Biochemist: The target is the DipZ thioredoxin-like C-terminal domain-containing protein from Actinomycetota: MPLNGFALDGVWRVADESATARGGSALEAHFQARRVFLVLSSKGNRRRAVRVLLDGRPVSAAEAGADVRDGRLEVAAQRLYRLVSLPEVEDRTLRLELPPDVTGYAFTFG

The starting binder is a nanobody, numbered sequentially: DVQLVESGGGLVQPGGSLRLSCAASESISSFIFVAWYRQGPGEQRELVAVIFDNGRIVYADSVKGRFTISRDNAKNMVYLLMSNLRPEDTAVYYCNRDEEGPWGQGTQVTVSS

The predicted pose of the binder on its target:
Amino acid sequence: MPLNGFALDGVWRVADESATARGGSALEAHFQARRVFLVLSSKGNRRRAVRVLLDGRPVSAAEAGADVRDGRLEVAAQRLYRLVSLPEVEDRTLRLELPPDVTGYAFTFG
Amino acid sequence: DVQLVESGGGLVQPGGSLRLSCAASESISSFIFVAWYRQGPGEQRELVAVIFDNGRIVYADSVKGRFTISRDNAKNMVYLLMSNLRPEDTAVYYCNRDEEGPWGQGTQVTVSS
Repeated sequence: MPLNGFALDGVWRVADESATARGGSALEAHFQARRVFLVLSSKGNRRRAVRVLLDGRPVSAAEAGADVRDGRLEVAAQRLYRLVSLPEVEDRTLRLELPPDVTGYAFTFG
Repeated sequence: DVQLVESGGGLVQPGGSLRLSCAASESISSFIFVAWYRQGPGEQRELVAVIFDNGRIVYADSVKGRFTISRDNAKNMVYLLMSNLRPEDTAVYYCNRDEEGPWGQGTQVTVSS
């Protein structure tokens, strides 16, 4: 089952509760929230970099969640990753550009 | 500062079951999520299960089909029902919420014959 409130671009392997990037992969979500979290994993717990864009531009330090540096998120262990943290609720478009073998499970917005 | 207190751990044989409890000092209805983590000897803490405020649940691949996370907002409790336990499930289990608040003492689960 695909993740709610998002669109998948590129090549993905979709399972009942997850989606795994396979090539040229991106995930877009339109959100109204202050913070955005996603459960992600990386095959074999290898460190893999995901690019995090907000409204078409790499997230800035002021917009980034605690797990994002210089517009990139290093995914390894399966856990909840903190992608976006804004001072107040905003209506924005998130785009993640994922290398192969990164799996997404769920978004949550708060 | 929100306190989350874990309980319900113990010694069980392989194939056994335990229910862990996470008691919160504040209403859990305001939490974006509550998650169970575990840490084995000499290992880093790893995610076990997450329950979100919208009711969505994610399980780590290693426990899917064996563990069930649930919440009771009226009792300010989050539970982890662990079934078909294996020796590799031996760890200290912790519950925690979002990016704030300290980790508790945890509750030890030991699966041994």

Structural biologist: Every structure and outcome here is a computed prediction, with nothing measured experimentally.

Biochemist: What does p.Arg56Lys/p.Glu100Asp do to the binder?

Structural biologist: Computed binding is essentially unchanged, so the parent sequence stays. In CDR2, Arg56 grazes the target's Asn4 and Phe107, and lysine grazes only Phe107. In CDR3, Glu100 has no lasting contact, while the shorter aspartate forms a salt bridge with target Arg82.

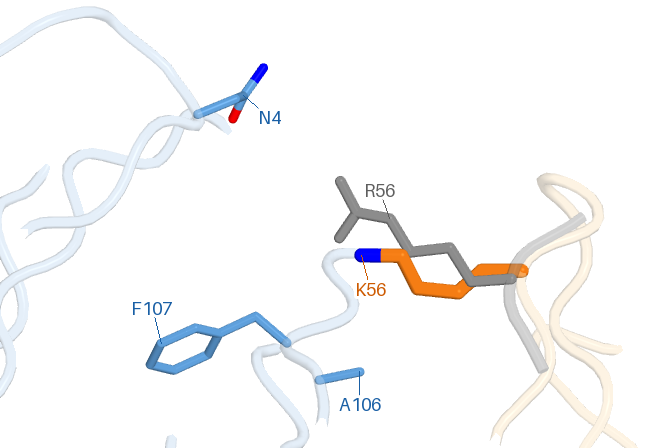
Substitution p.Arg56Lys near target Asn4 and Phe107, with the old side chain gray, the new one orange and target residues blue. In every panel, a dashed line is a polar contact in that particular model; some don't hold up in repeat predictions, and the text doesn't count them.

Biochemist: How about p.Phe52Leu/p.Asp98Ser?

Structural biologist: The modelled interface deteriorates, and both are dropped. Phe52, in CDR2, rests against target Leu80 and Thr108, while Asp98, in CDR3, has no regular partner. The variant cannot be placed confidently, so neither substitution can be singled out.

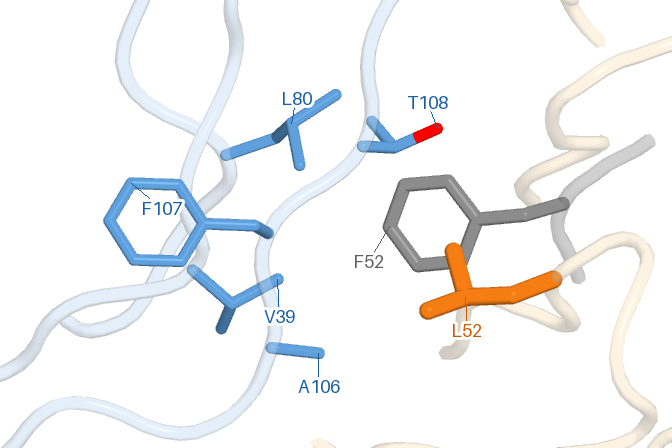
Substitution p.Phe52Leu beside target Leu80 and Thr108.

Biochemist: What comes of p.Ile32Tyr/p.Phe33His/p.Arg56His?

Structural biologist: Computed binding holds about level, and nothing is adopted. In CDR1, Ile32 lies against target Phe37 and Gly110; tyrosine keeps only Gly110. His33 preserves the old ring's contacts with target Phe37 and Leu80, and His56 meets target Ala106. The binder's Arg97 also approaches target Arg35, a potentially repulsive pairing.

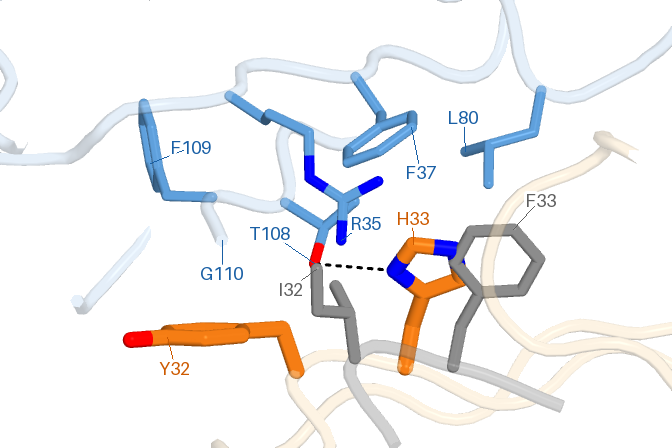
Substitutions p.Ile32Tyr/p.Phe33His near target Phe37, Leu80 and Gly110.

Biochemist: And p.Phe33Tyr/p.Phe52Leu/p.Glu100Asp?

Structural biologist: The modelled interface improves greatly, making this the parent sequence. Tyr33 keeps target Leu80 but leaves Phe37, Leu52 exchanges target Leu80 for Ala106 while retaining Thr108, and Asp100 pairs with target Arg82. Hydrogen bonds also appear from binder Asp53 to target Thr108, and from binder Asn54 and Arg56 to the backbone of target Phe107 and Tyr105, respectively. CDR2 may now fit this strand better, but the credit belongs to the combination.

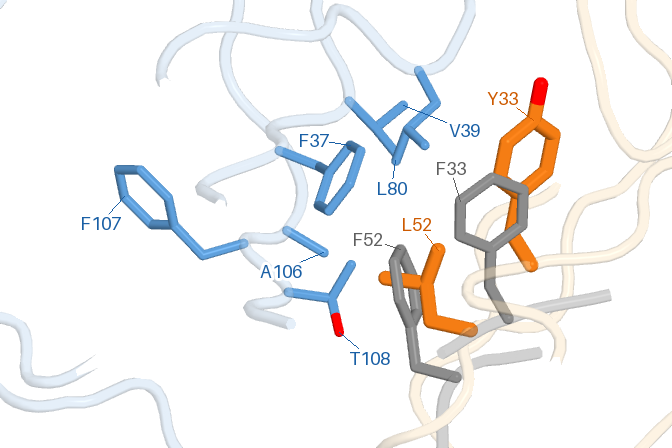
Substitutions p.Phe33Tyr/p.Phe52Leu among target Phe37, Leu80, Ala106 and Thr108.

Biochemist: What happens with p.Asp53Gln/p.Glu99Asp?

Structural biologist: Computed binding goes down sharply, so neither is kept. In CDR2, Gln53 gives up aspartate's hydrogen bond to target Thr108 and just skims Phe109. In CDR3, Glu99 lies against target Arg79, whereas the shorter aspartate only brushes Arg79 and Leu80. Binder Asn54 loses its bond too, and a new one from Ile32's backbone to target Thr108 apparently fails to compensate.

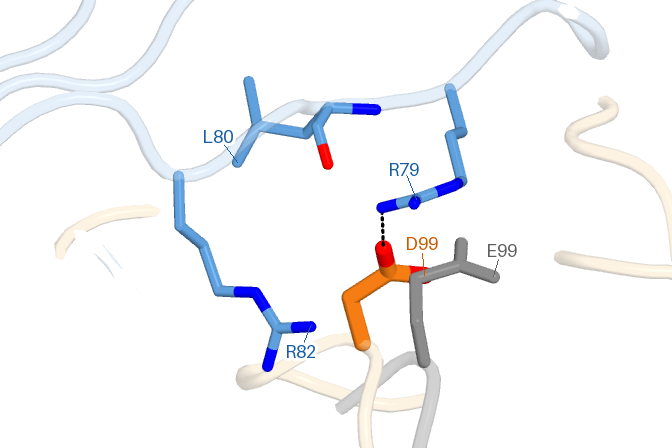
Substitution p.Glu99Asp near target Arg79 and Leu80.

Biochemist: Where does p.Leu52Val/p.Val58Leu lead?

Structural biologist: To a large fall in computed binding, and the parent sequence stands. Leu52 normally covers target Ala106 and Thr108, and Val58, also in CDR2, sits against target Val39 and Tyr105. Both replacements are hydrophobic, so shape may matter, but there is no reliable arrangement to inspect.

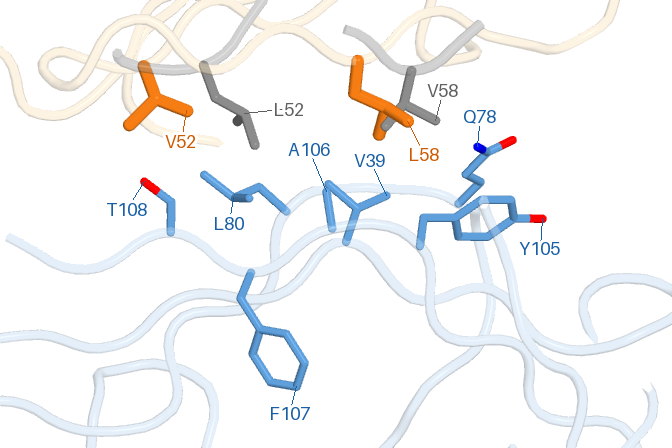
Substitutions p.Leu52Val/p.Val58Leu near target Val39, Tyr105, Ala106 and Thr108.

Biochemist: What about p.Arg56Lys alone?

Structural biologist: Computed binding goes up, and Lys56 joins the parent sequence. Lysine retains the positive charge and the contact with target Ala106, yet lacks arginine's hydrogen bond to the backbone of target Tyr105. The contacts do not explain the gain.

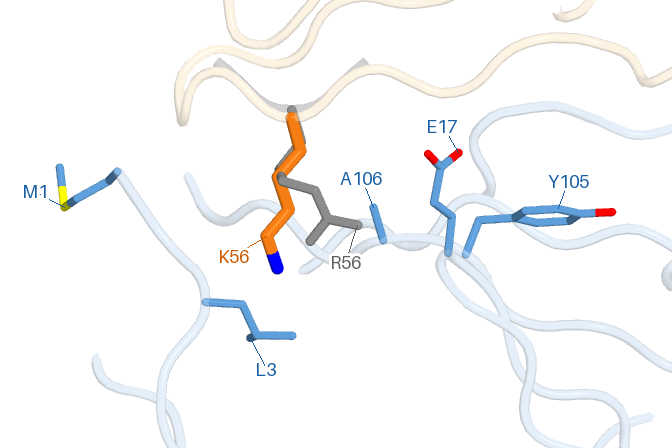
Substitution p.Arg56Lys beside target Tyr105 and Ala106.

Biochemist: How does p.Tyr33Leu fare?

Structural biologist: The modelled interface deteriorates badly, so Tyr33 stays. Leucine still meets target Leu80, but binder Asp53 and Asn54 lose their hydrogen bonds and Lys56 leaves target Ala106. Contacts appear instead from binder Ile32 to target Gly110, and from framework Leu47 and Asp61 to target Arg79 and Gln78. A ring here may help keep CDR2 seated.

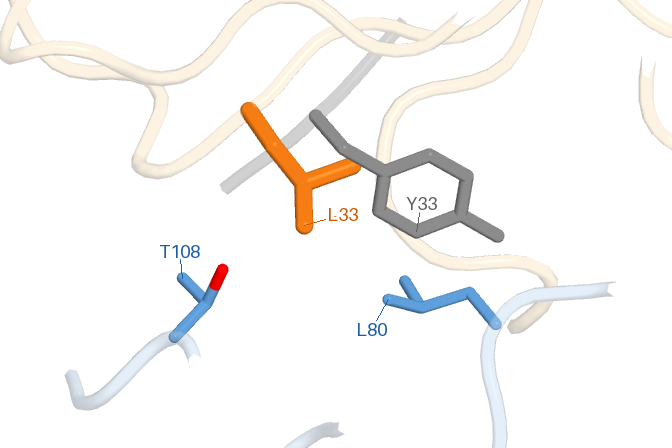
Substitution p.Tyr33Leu near target Leu80 and Thr108.

Biochemist: What follows from p.Ser29Thr/p.Ile32Pro/p.Asp100Pro?

Structural biologist: A steep drop in computed binding rules the set out. Ser29, in CDR1, has no consistent contact, but the prolines replace residues that engage target Phe37 and Arg82. Proline restricts the backbone and cannot form a salt bridge, though with the binder's placement uncertain, the cause is too.

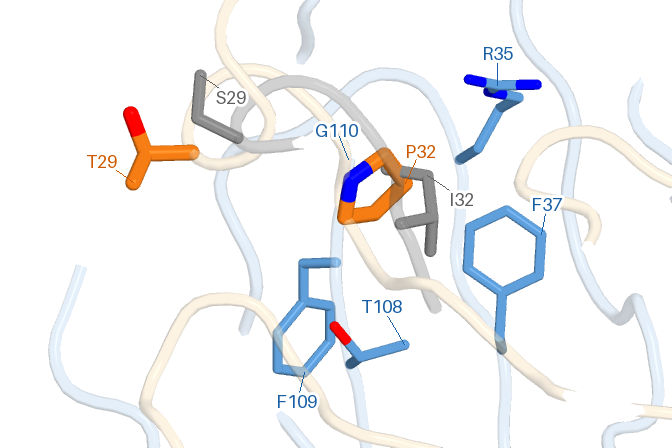
Substitutions p.Ser29Thr/p.Ile32Pro near target Arg35 and Phe37.

Biochemist: And the round with p.Ile32Pro/p.Asp100Glu?

Structural biologist: Computed binding goes far down, and the pair is discarded. Glu100 maintains the salt bridge to target Arg82, while Pro32 trades target Phe37 for a backbone hydrogen bond to Thr108. Binder Tyr33 picks up Phe37 and Leu47 reaches target Arg79, but Asn54 loses its bond. Preserving the charge pair is evidently not enough.

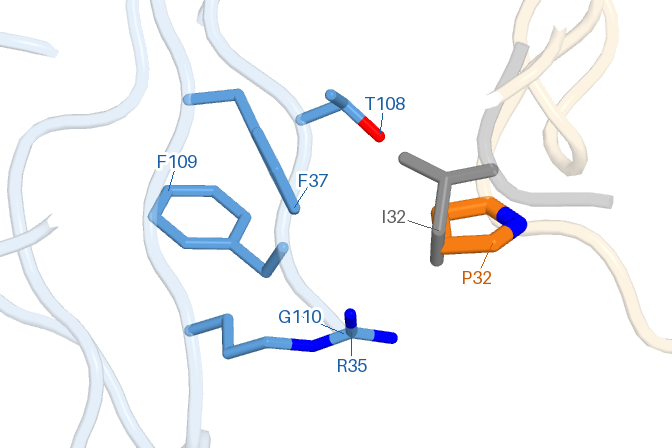
Substitution p.Ile32Pro near target Phe37 and Thr108.

Biochemist: What is the result of p.Ile32Val/p.Tyr33Phe/p.Asp100Thr?

Structural biologist: The modelled interface deteriorates severely, leaving the parent sequence in place. These remove a carbon beside target Phe37, a hydroxyl from the ring on target Leu80, and the charge facing target Arg82. No trustworthy binding position emerges, so their effects cannot be separated.

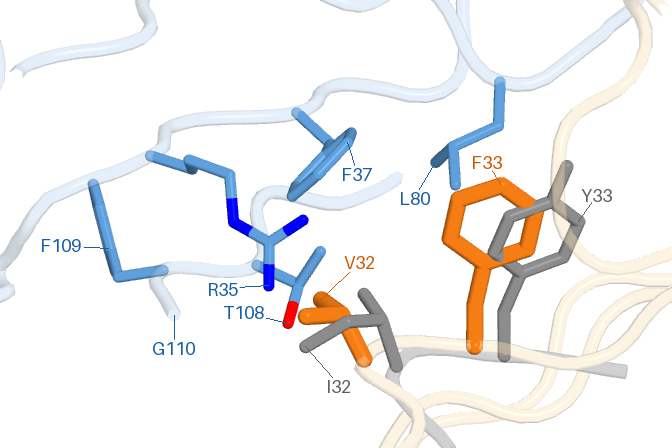
Substitutions p.Ile32Val/p.Tyr33Phe near target Phe37 and Leu80.

Biochemist: How about p.Ile32Arg?

Structural biologist: Down goes computed binding, by a wide margin, and Ile32 remains. Arginine still touches target Phe37, but binder Lys56 comes away from target Ala106. A flexible, charged side chain probably suits this aromatic neighbor less well than a hydrophobic one, especially with target Arg35 nearby.

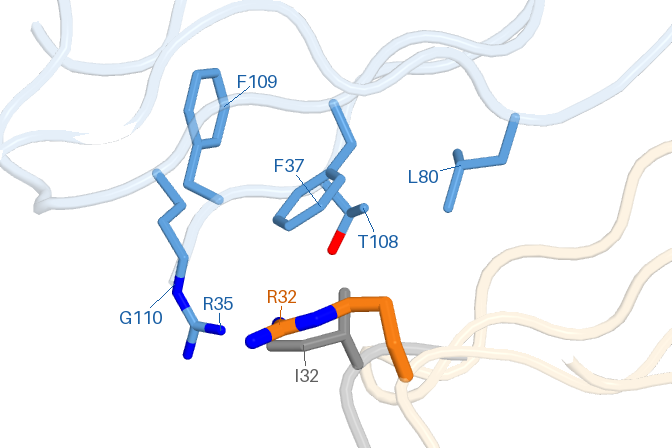
Substitution p.Ile32Arg beside target Arg35 and Phe37.

Biochemist: And p.Ile32Ser?

Structural biologist: The loss in computed binding is large, so serine is not retained. It also touches target Phe37, but binder Asn54 loses its backbone partner. Together with the arginine result, this suggests that position 32 needs nonpolar bulk, beyond simply making contact.

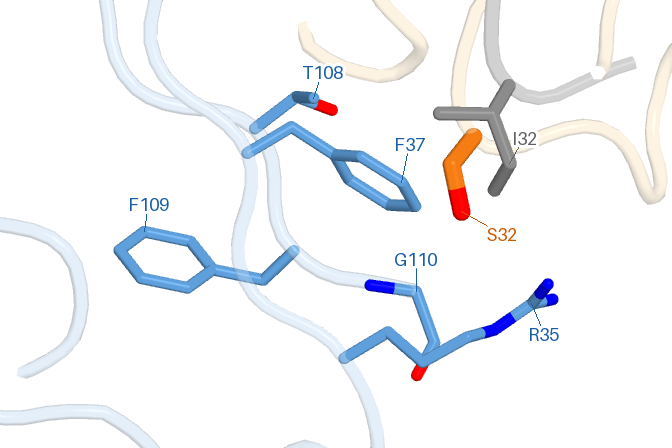
Substitution p.Ile32Ser beside target Phe37.

Biochemist: What does p.Ile32Ser/p.Lys56Tyr/p.Tyr59Ile give?

Structural biologist: Much lower computed binding, and none carries forward. In the parent sequence, Lys56 contacts target Ala106, and Tyr59, in CDR2, skims target Gln78. The variant has no dependable placement. Since Ser32 is costly alone, this round says little about the other substitutions.

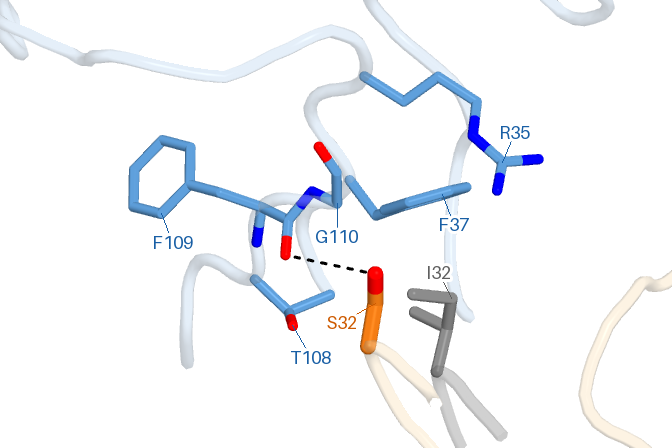
Substitution p.Ile32Ser near target Phe37 and Gly110.

Biochemist: What happens with p.Asn54Thr?

Structural biologist: The modelled interface deteriorates, so Asn54 is kept. Its hydrogen bond to the backbone of target Phe107 gives way to a faint contact with target Thr108, which binder Ile32 now meets as well. Threonine is polar, but its hydroxyl may lack the reach of asparagine's amide.

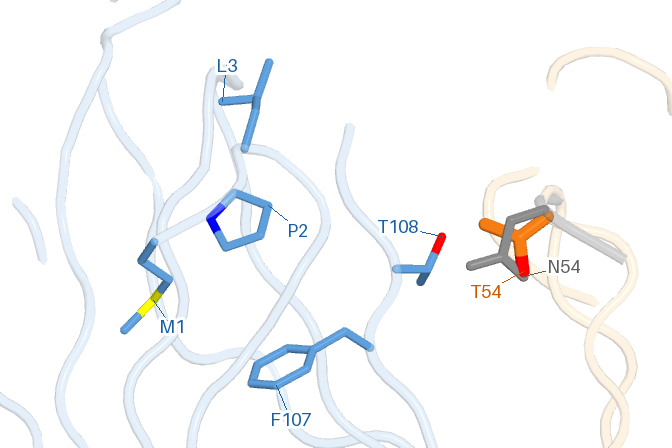
Substitution p.Asn54Thr near target Phe107 and Thr108.

Biochemist: And with p.Asn54Met?

Structural biologist: Computed binding goes down heavily, and methionine is passed over. It finds no stable partner, binder Asp53 loses target Thr108, and Glu99 leaves target Arg79, although Ile32 gains target Gly110. Both replacements suggest that this position needs a well-placed hydrogen-bonding group.

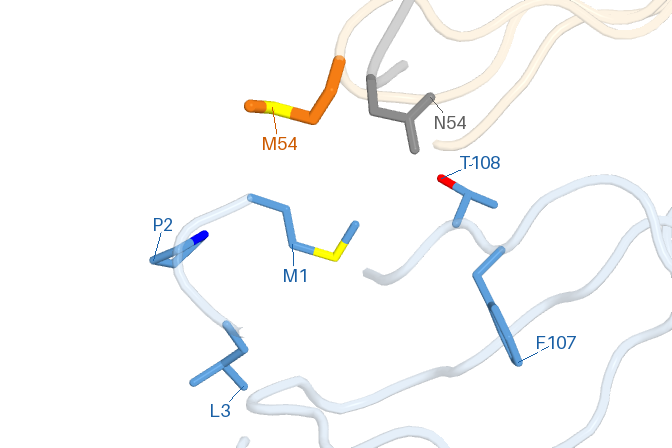
Substitution p.Asn54Met near target Phe107 and Thr108.

Biochemist: How does p.Leu52Ala/p.Val58Phe/p.Asp100Ser turn out?

Structural biologist: The modelled interface deteriorates greatly, and the parent sequence is unchanged. The binder shifts: Ala52 moves from target Ala106 and Thr108 to Phe109, and Phe58 adds target Gln78 and Phe107 to valine's partners. Ser100 offers target Arg82 a hydrogen bond in place of the salt bridge. Binder Ile32, Tyr33 and Leu47 gain contacts, but the Asp53 and Asn54 bonds disappear, perhaps because the altered side-chain sizes displace CDR2.

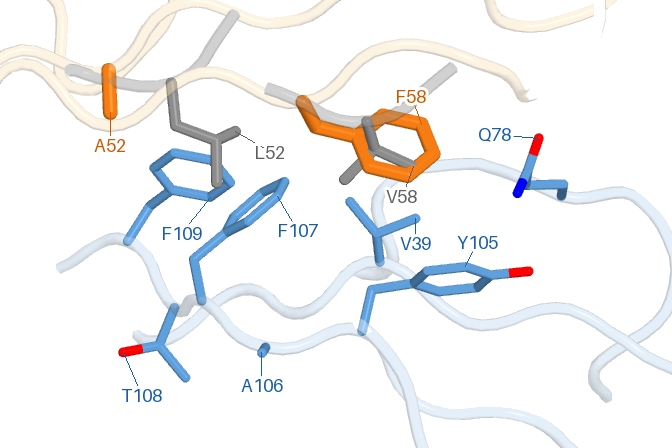
Substitutions p.Leu52Ala/p.Val58Phe among target Val39, Tyr105, Phe107 and Phe109.

Biochemist: What about p.Tyr33His/p.Asn54Thr?

Structural biologist: Computed binding falls a long way, so both are left behind. His33 keeps target Leu80, adds Phe37 and hydrogen-bonds to Thr108, and binder Asp98 pairs with target Arg35. However, Thr54 has no lasting contact, and binder Asp53, Val58 and Glu99 lose target Thr108, Val39 and Arg79, respectively. The drop exceeds that for Thr54 alone, suggesting that histidine adds to the cost.

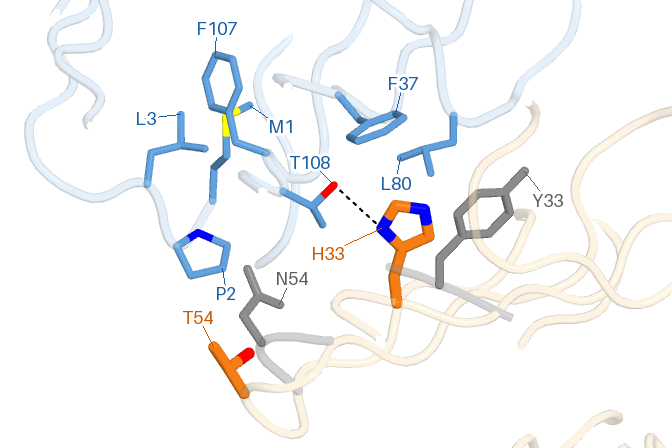
Substitutions p.Tyr33His/p.Asn54Thr near target Phe37, Leu80, Phe107 and Thr108.

Biochemist: What comes of p.Tyr33Trp/p.Val50Ile?

Structural biologist: The modelled interface improves, and both enter the parent sequence. Trp33 holds the contact with target Leu80 using a larger ring system. In CDR2, Val50 only grazes target Val39, while isoleucine, one carbon larger, fits against both Val39 and Leu80. Fuller coverage of this hydrophobic patch is a plausible reason, though neither substitution is tested alone.

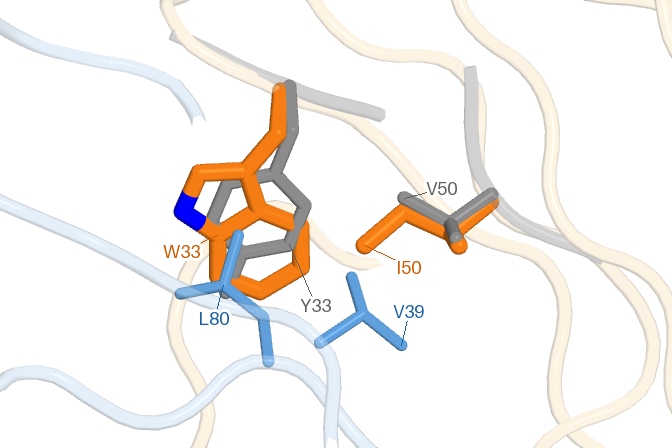
Substitutions p.Tyr33Trp/p.Val50Ile beside target Val39 and Leu80.

Biochemist: Which design is best overall?

Structural biologist: The one carrying p.Phe33Trp/p.Val50Ile/p.Phe52Leu/p.Arg56Lys/p.Glu100Asp, with a confidently modelled interface and computed binding far above the start: DVQLVESGGGLVQPGGSLRLSCAASESISSFIWVAWYRQGPGEQRELVAIILDNGKIVYADSVKGRFTISRDNAKNMVYLLMSNLRPEDTAVYYCNRDEDGPWGQGTQVTVSS

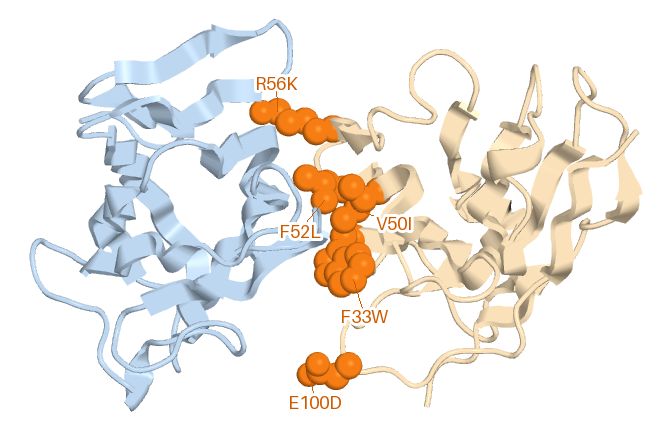
The final complex, with the target pale blue, the binder pale orange and side chains that differ from the start as orange spheres.

Biochemist: So what does this target want from a binder?

Structural biologist: The predictions favor hydrophobic coverage of its strands: binder Ile32 on target Phe37, a large aromatic at 33 on Leu80, Ile50 on Val39 and Leu80, Leu52 on Ala106 and Thr108, and Val58 on Val39 and Tyr105. They also favor short polar side chains in CDR2, with Asp53 bonding to target Thr108 and Asn54 to the Phe107 backbone, and lysine at 56 beside Ala106. Acidic CDR3 residues face the target's arginines, Glu99 against Arg79 and Asp100 paired with Arg82, while framework Leu47 meets target Gln78.

The clearest things to avoid are serine or arginine at binder position 32, leucine at 33, and threonine or methionine at 54. Prolines at 32 or 100 and resized side chains at 58 fare poorly too, though only in combinations. In these models, contacts gained elsewhere do not make up for losing the hydrogen bonds of Asp53 and Asn54.